Designing a minibinder against a bacterial thioredoxin-like protein

The target is a bacterial thioredoxin-like fold domain-containing protein.

Target sequence: MTRIRLFTHPICQGCTEALALVEQLARSEPALEVEVISLATPRGRTMAQEAGVVVVPTLVVDGERFVGVPSWEELCTLVQRASRSGGAA

Starting binder sequence: NNSMSPEEVAEFIRKEAAEVIDALLNSDDVSLQSIAIQLRRTVEQMIEEDPYAARKEFEKLRKVIEEKLAA

A model of the two together, with the target as the first chain:
């Protein structure tokens, strides 16, 4: 099971694009677990601090981080690398 | 402070958010419409954490969004 964490904020430019891409991938990949974490909430701010996320949007997939809005190919590659455990757990 | 229950506070916030979301969705600006999508998700997360704290967090967010709608 692969978990995508998307750090976002409602008024963040680009965050809606990142969310749309992640949701599109999740629709085609039932094994993906998507967690949308808004910095507009206290819990979201705590999780961002713990993950070292300082800017939105940022995606974190099993320790792999992508800052900004990925292309579709970049998103797929990020998830595939995490799923293969290429980072030697 | 009023004597609203957590459920009453949550309902109040949802009603207020629905008004803001409707205004955003009715705009001609795709970026404002996109904020509406994020706002709905965020409001439910705020309410689930703590309805009373959510009231404060939503009011801060609402003010910024209303400024964008006025521009």
């Amino acid at each position: 099971m692969t978990r995508i964490r998307l750090f976002t904020h409602p008024i963040c430019q680009g965050c809606t694009e990142a969310l749309a891409l992640v949701e599109q991938l999740a629709r085609s990949e039932p094994a993906l677990e998507v967690e949308v974490i808004s910095l507009a909430t206290p819990r979201g701010r705590t999780m961002a601090q713990e993950a070292g996320v300082v800017v939105v949007p940022t995606l974190v997939v099993d320790g792999e981080r992508f800052v900004g809005v990925p292309s579709w190919e970049e998103l797929c590659t990020l998830v595939q690398r995490a799923s293969r455990s290429g980072g030697a757990a | 402070n009023n004597s609203m229950s957590p459920e009453e506070v949550a309902e109040f916030i949802r009603k207020e958010a629905a008004e803001v979301i409707d205004a955003l969705l009715n705009s001609d600006d795709v970026s404002l419409q996109s904020i509406a999508i994020q706002l709905r998700r965020t409001v439910e997360q705020m309410i689930e954490e703590d309805p009373y704290a959510a009231r404060k967090e939503f009011e801060k967010l609402r003010k910024v969004i209303e400024e964008k709608l006025a521009a």

All structures and outcomes described here come from computational predictions of the binding interface, not from measurements.

1. Problem: The binder's Thr42 rests against target Pro10, and its Lys68 against target Ile11. What happens with serine in place of Thr42 and leucine in place of Lys68? Solution: The pair is expected to help, and this candidate becomes the reference, the design on which further replacements are made. Ser42 keeps the proline contact and adds a hydrogen bond to target Ser38, whose backbone now also bonds to binder Gln45. Leu68 finds no steady partner. The new bonds may explain the gain, but neither replacement is tested alone.

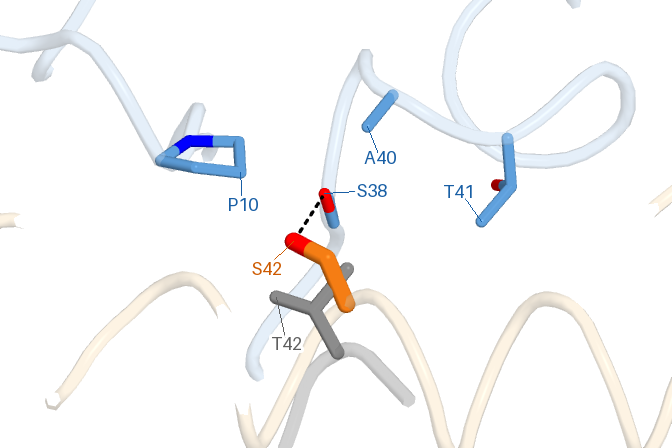
Serine in place of binder Thr42 near target Pro10 and Ser38, with the old side chain gray, the new one orange and target residues blue. Each close-up shows one of several predicted models, with close polar atoms joined by dashes; the discussion ignores those that don't recur across predictions.

2. Problem: Binder Gln38 touches target Pro10 and Cys15 and hydrogen-bonds to Thr16. How does methionine fare in its place? Solution: Predicted binding is stronger, and Met38 joins the reference. It lies against target Thr8, Pro10, Cys15, Thr16 and Leu19, while binder Ile35 and Ile37 pick up contacts with target Ile11 and Thr16, respectively. A flexible, nonpolar chain probably suits this largely hydrophobic patch well enough to outweigh the lost hydrogen bond.

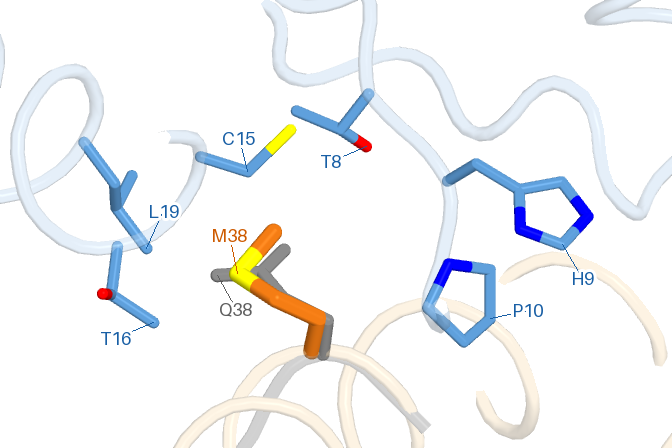
Methionine in place of binder Gln38, with target Thr8, Pro10, Cys15, Thr16 and Leu19.

3. Problem: Binder Met38 covers that patch, and binder Leu61 leans on target Pro10. What about alanine in place of Met38 and tryptophan in place of Leu61? Solution: The combination is computed to be highly unfavorable, so the reference stands. No reliable bound arrangement emerges. Alanine may leave a hollow and tryptophan may crowd the proline, but their effects cannot be separated.

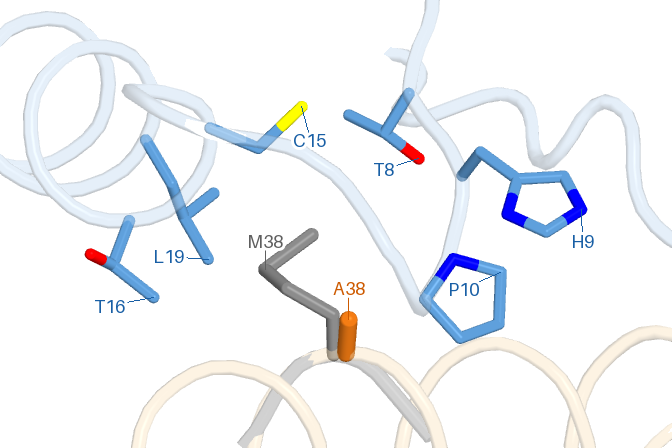
Alanine in place of binder Met38, overlaid on the reference pose near target Pro10, Cys15 and Leu19.

4. Problem: Binder Ser31 grazes target Gln13, while binder Glu57 touches target Pro42 and forms a salt bridge with Arg45. What follows from threonine in place of Ser31 and leucine in place of Glu57? Solution: Predicted binding is much weaker, and neither is kept. The binder's placement becomes uncertain. Leucine cannot form the salt bridge, a plausible cost, although the threonine may contribute too.

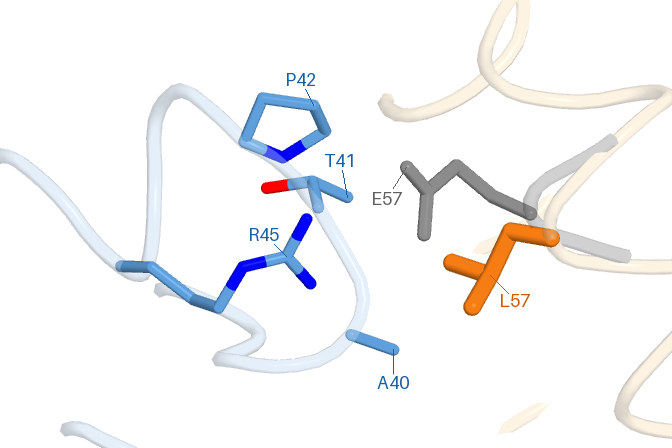
Leucine in place of binder Glu57, overlaid on the reference pose near target Pro42 and Arg45.

5. Problem: Binder Ser42 contacts target Pro10 and Ser38, and binder Met46 lies on target Ala40 and Thr41. What does glutamine in place of each do? Solution: This candidate is expected to hurt badly and is set aside. It yields no dependable complex to inspect. Glutamine could be too long for the serine's space, too polar for the methionine's, or both.

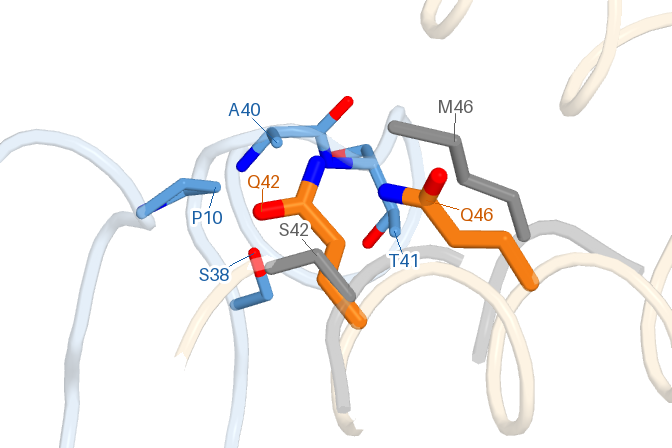
Glutamines in place of binder Ser42 and Met46, with target Pro10, Ser38, Ala40 and Thr41.

6. Problem: Binder Arg41 lies along target Leu19 and makes a salt bridge with Glu23. What is the effect of alanine in its place? Solution: The replacement is predicted to be strongly deleterious, leaving the reference unchanged. Ala41 has no consistent target contact. Binder Ile35 also loses target Ile11, and binder Glu57 loses target Pro42, suggesting that so short a side chain lets the binder settle differently.

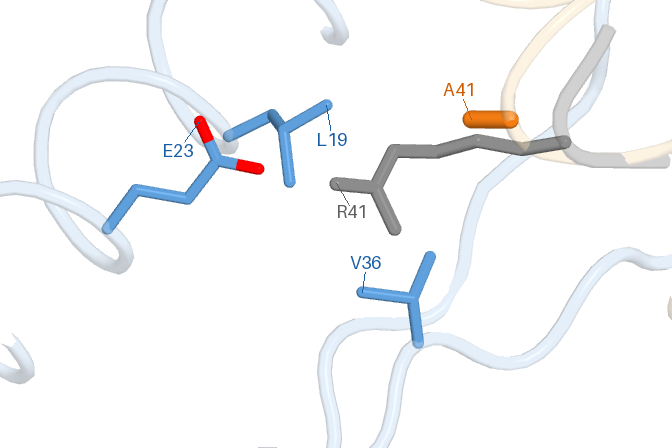
Alanine in place of binder Arg41, with target Leu19, Glu23 and Val36.

7. Problem: Binder Ser42 sits against target Pro10 and hydrogen-bonds to Ser38. How does tyrosine do in its place? Solution: It is computed to be very unfavorable, and serine stays. The candidate cannot be placed on the target with confidence. Tyrosine retains a hydroxyl but carries it on a large ring, which probably does not fit here.

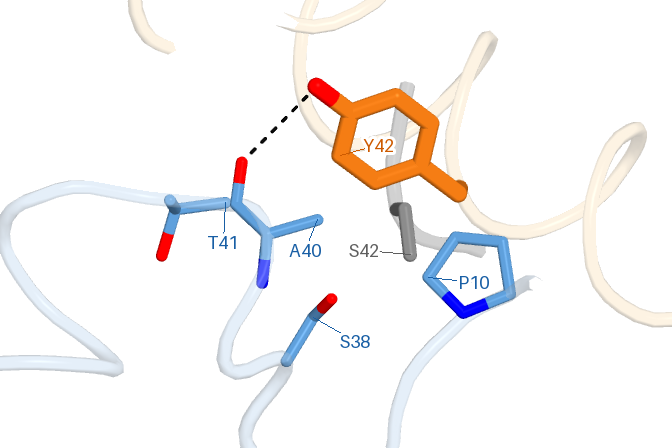
Tyrosine in place of binder Ser42, with target Pro10, Ser38, Ala40 and Thr41.

8. Problem: Binder Met38 touches target Thr8, Pro10, Cys15, Thr16 and Leu19. What if phenylalanine takes its place? Solution: Predicted binding is weaker, so methionine remains. The ring reaches the same residues, and binder Ser34 gains a hydrogen bond to target Thr16. However, binder Ile37, Leu39 and Arg41 lose their respective contacts with target Thr16, Pro10 and Leu19. The rigid ring may hold its neighbors off the surface.

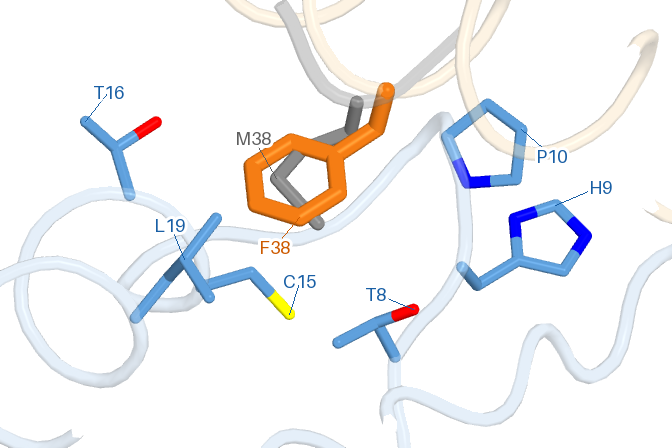
Phenylalanine in place of binder Met38, with target Thr8, Pro10, Cys15, Thr16 and Leu19.

9. Problem: Binder Gln45 hydrogen-bonds to the backbone of target Val36 and Ser38. What comes of tyrosine in its place? Solution: The replacement is expected to hurt greatly and is dropped. No trustworthy binding mode is found. Glutamine's amide can donate and accept hydrogen bonds in a geometry that tyrosine probably cannot reproduce.

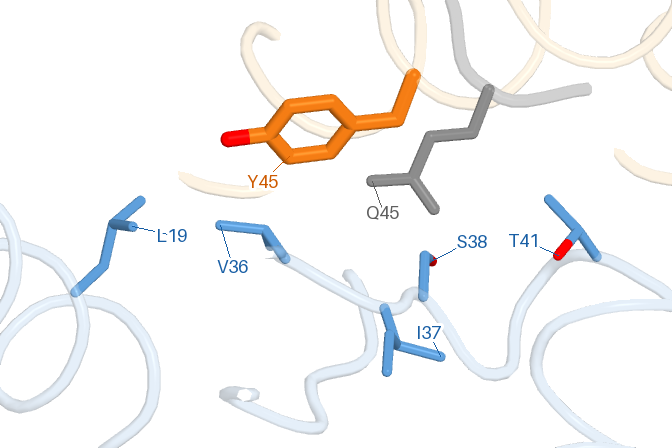
Tyrosine in place of binder Gln45, with target Val36, Ile37 and Ser38.

10. Problem: Binder Arg41 contacts target Leu19 and pairs with Glu23. What happens with isoleucine in its place? Solution: It is predicted to be beneficial, and Ile41 enters the reference. It only brushes target Leu19 and Val36, so the contacts do not readily explain the gain. The salt bridge appears dispensable, and alanine's earlier result may instead reflect its small size.

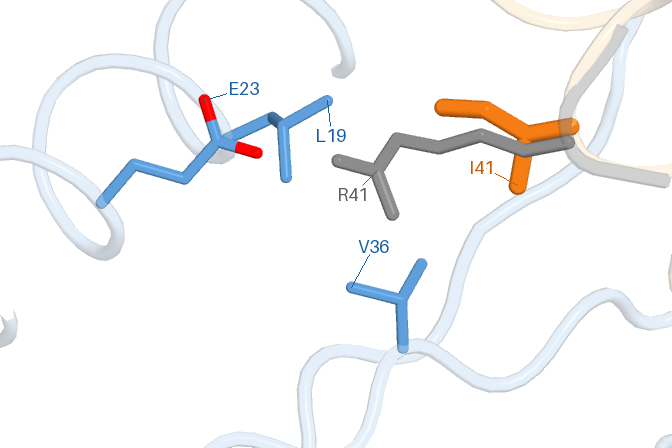
Isoleucine in place of binder Arg41, with target Leu19, Glu23 and Val36.

11. Problem: Binder Ile41 lightly touches target Leu19 and Val36. How does aspartate in its place compare? Solution: The change is predicted to be roughly neutral, and the reference keeps isoleucine. Asp41 skims target Thr8 and Val36, while binder Met38 gains contact with target Leu19 and binder Gln45 with target Ser38. This position seems to tolerate quite different chemistries.

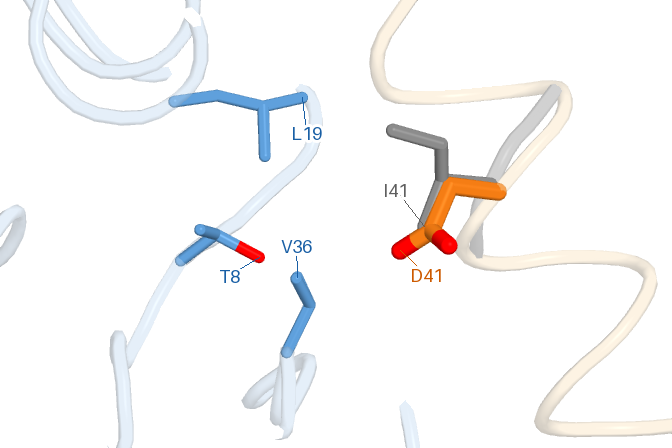
Aspartate in place of binder Ile41, with target Thr8, Leu19 and Val36.

12. Problem: Binder Glu57 rests on target Pro42 and forms a salt bridge with Arg45. What does alanine in its place do? Solution: It is computed to be unfavorable, so glutamate stays. Ala57 makes no lasting target contact. Binder Ile35 loses target Pro10, and binder Met46 loses target Ala40. These losses apparently outweigh a new bond from binder Ser34 to target Thr16 and the separation of binder Lys60 from the similarly charged target Arg45.

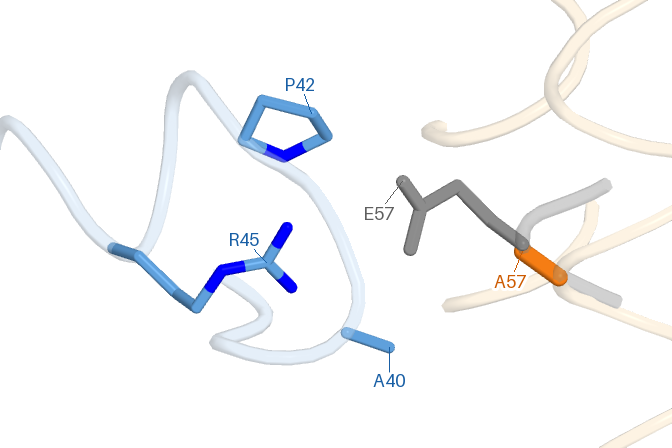
Alanine in place of binder Glu57, with target Ala40, Pro42 and Arg45.

13. Problem: Binder Leu61 presses against target Pro10. What is the result of serine in its place? Solution: Predicted binding is far weaker, and leucine is retained. Ser61 scarcely reaches target Pro10 and Ala40, and binder Ile35 also loses the proline. A small polar side chain probably leaves that nonpolar ring poorly covered.

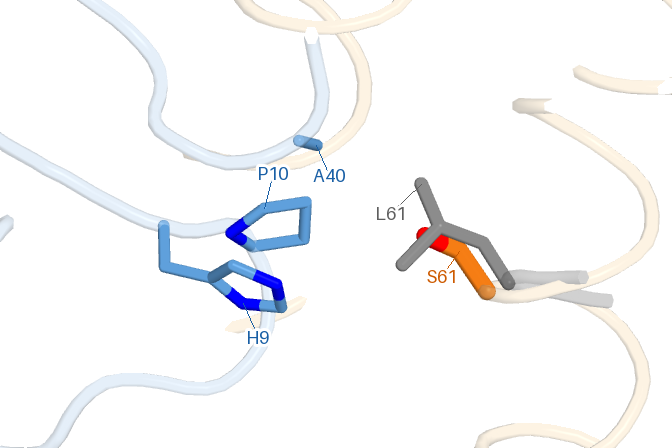
Serine in place of binder Leu61, with target His9, Pro10 and Ala40.

14. Problem: Binder Glu49 lies against target Arg43 and hydrogen-bonds to its backbone. What about arginine in place of Glu49? Solution: This is predicted to be severely deleterious and is not adopted. The bound arrangement is too uncertain to read. Reversing the charge likely removes a hydrogen-bond acceptor and brings repulsion from target Arg43.

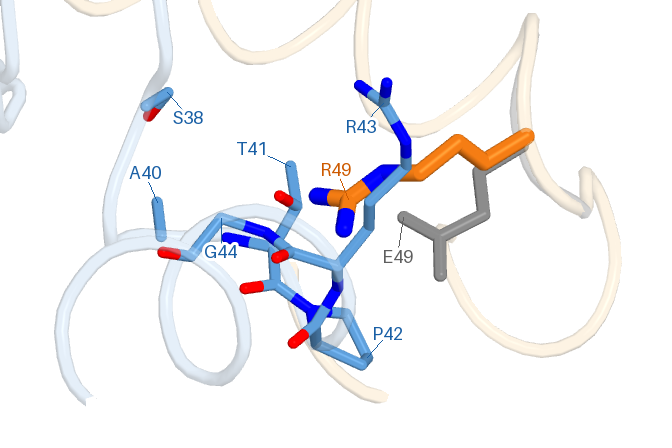
Arginine in place of binder Glu49, overlaid on the reference pose near target Pro42 and Arg43.

15. Problem: Binder Glu49 engages target Arg43, while binder Ile65 just reaches target Ile11. How do lysine in place of Glu49 and glutamate in place of Ile65 fare? Solution: Together they are expected to hurt substantially, and the reference holds. No convincing complex is predicted. Lysine may repel target Arg43, as proposed for arginine, but a new charge beside the nonpolar Ile11 could also matter.

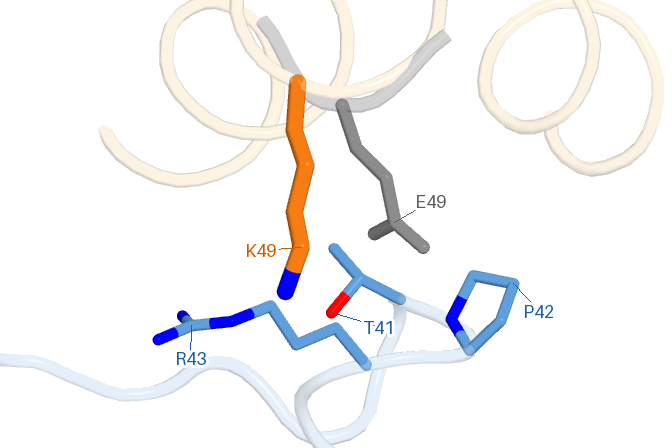
Lysine in place of binder Glu49, overlaid on the reference pose near target Thr41, Pro42 and Arg43.

16. Problem: Binder Gln45 bonds to the backbone of target Val36 and Ser38. What does tyrosine in its place do now that the reference carries Ile41? Solution: It is again computed to be highly unfavorable, and glutamine stays. This time the contacts can be read: Tyr45 merely grazes target Val36 and Thr41. Losing the backbone bonds is the likely cost, even though binder Lys60 is no longer close to target Arg45.

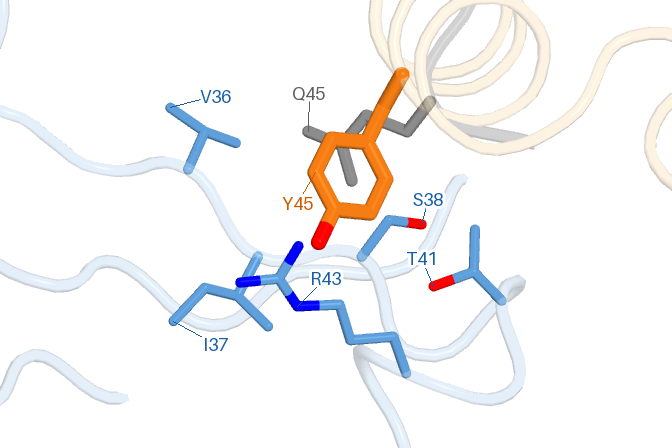
Tyrosine in place of binder Gln45, with target Val36, Ser38 and Thr41.

17. Problem: Binder Leu61 contacts target Pro10. What happens with phenylalanine in its place? Solution: Predicted binding is much weaker, so the reference keeps leucine. Phe61 lies against target His9, Pro10 and Ala40, and these broader contacts do not explain the result. Considered alongside serine, it suggests that the site prefers leucine's size and shape.

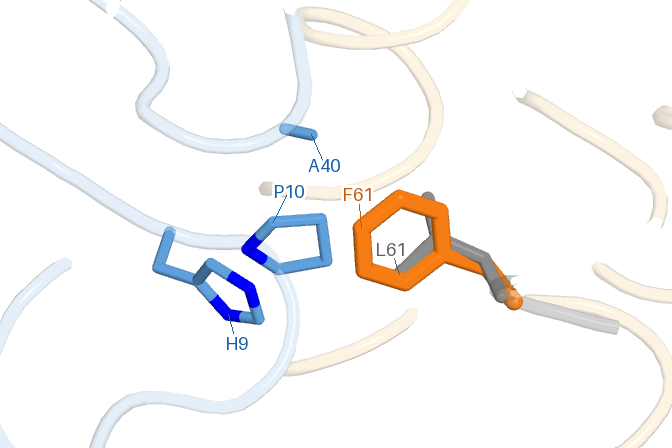
Phenylalanine in place of binder Leu61, with target His9, Pro10 and Ala40.

18. Problem: Binder Ile35 rests on target Pro10 and Ile11. How does threonine do in its place? Solution: The replacement is expected to help and is carried into the reference. Thr35 still touches target Pro10 and now hydrogen-bonds to its backbone, while binder Ser34 gains contact and a hydrogen bond with target Thr16. Threonine branches like isoleucine but adds a hydroxyl, which probably suits the available backbone of this loop.

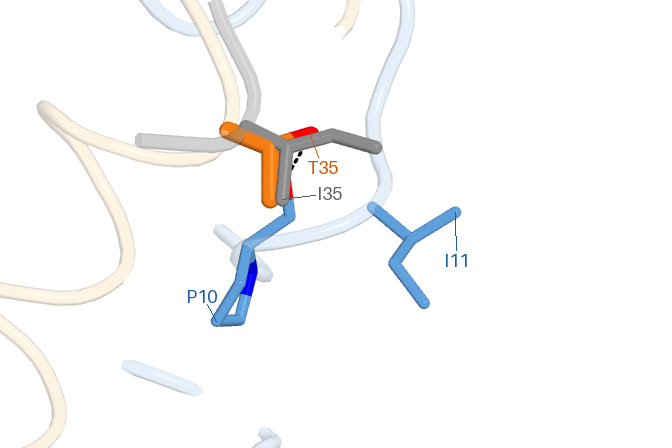
Threonine in place of binder Ile35, with target Pro10 and Ile11.

The best design overall is candidate 18, which carries Thr35, Met38, Ile41, Ser42 and Leu68. Its predicted binding is far stronger than that of the starting design, and its interface is modelled with confidence.

Final binder sequence: NNSMSPEEVAEFIRKEAAEVIDALLNSDDVSLQSTAIMLRISVEQMIEEDPYAARKEFEKLRKVIEELLAA

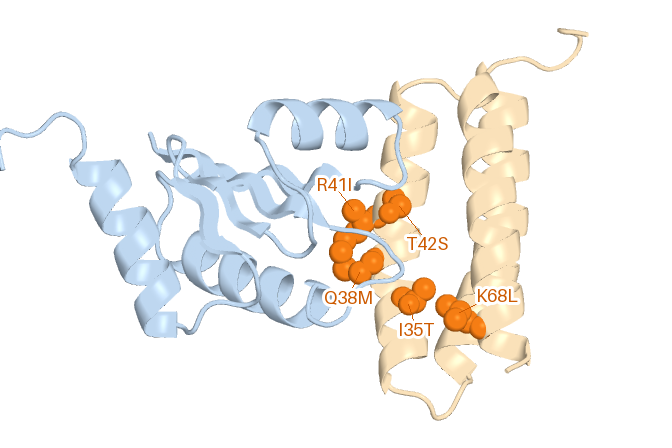
The whole final complex, with the target pale blue, the binder pale orange and side chains that differ from the start as orange spheres.

The predictions favor a binder whose second and third helices fit closely around the target's Pro10 loop. That means a flexible, nonpolar methionine at binder position 38, leucine at 61, and small hydroxyl-bearing side chains at 35 and 42 that touch the proline while making hydrogen bonds. In the final model, binder Leu39 also meets the proline, Val64 and Leu68 cover target Ile11, and binder Met46 covers target Ala40 and Thr41, though none of these is tested alone.

Beyond that loop, the predictions favor glutamine at binder position 45 to bond with the backbone of the target's strand, and glutamates at 49 and 57 facing target Arg43 and Arg45. Binder position 41 does about equally well with isoleucine or aspartate and needs no salt bridge. The choices to avoid in the binder are aromatic rings at 38, 42, 45 and 61, alanine at 41 or 57, serine at 61, and a positive charge at 49.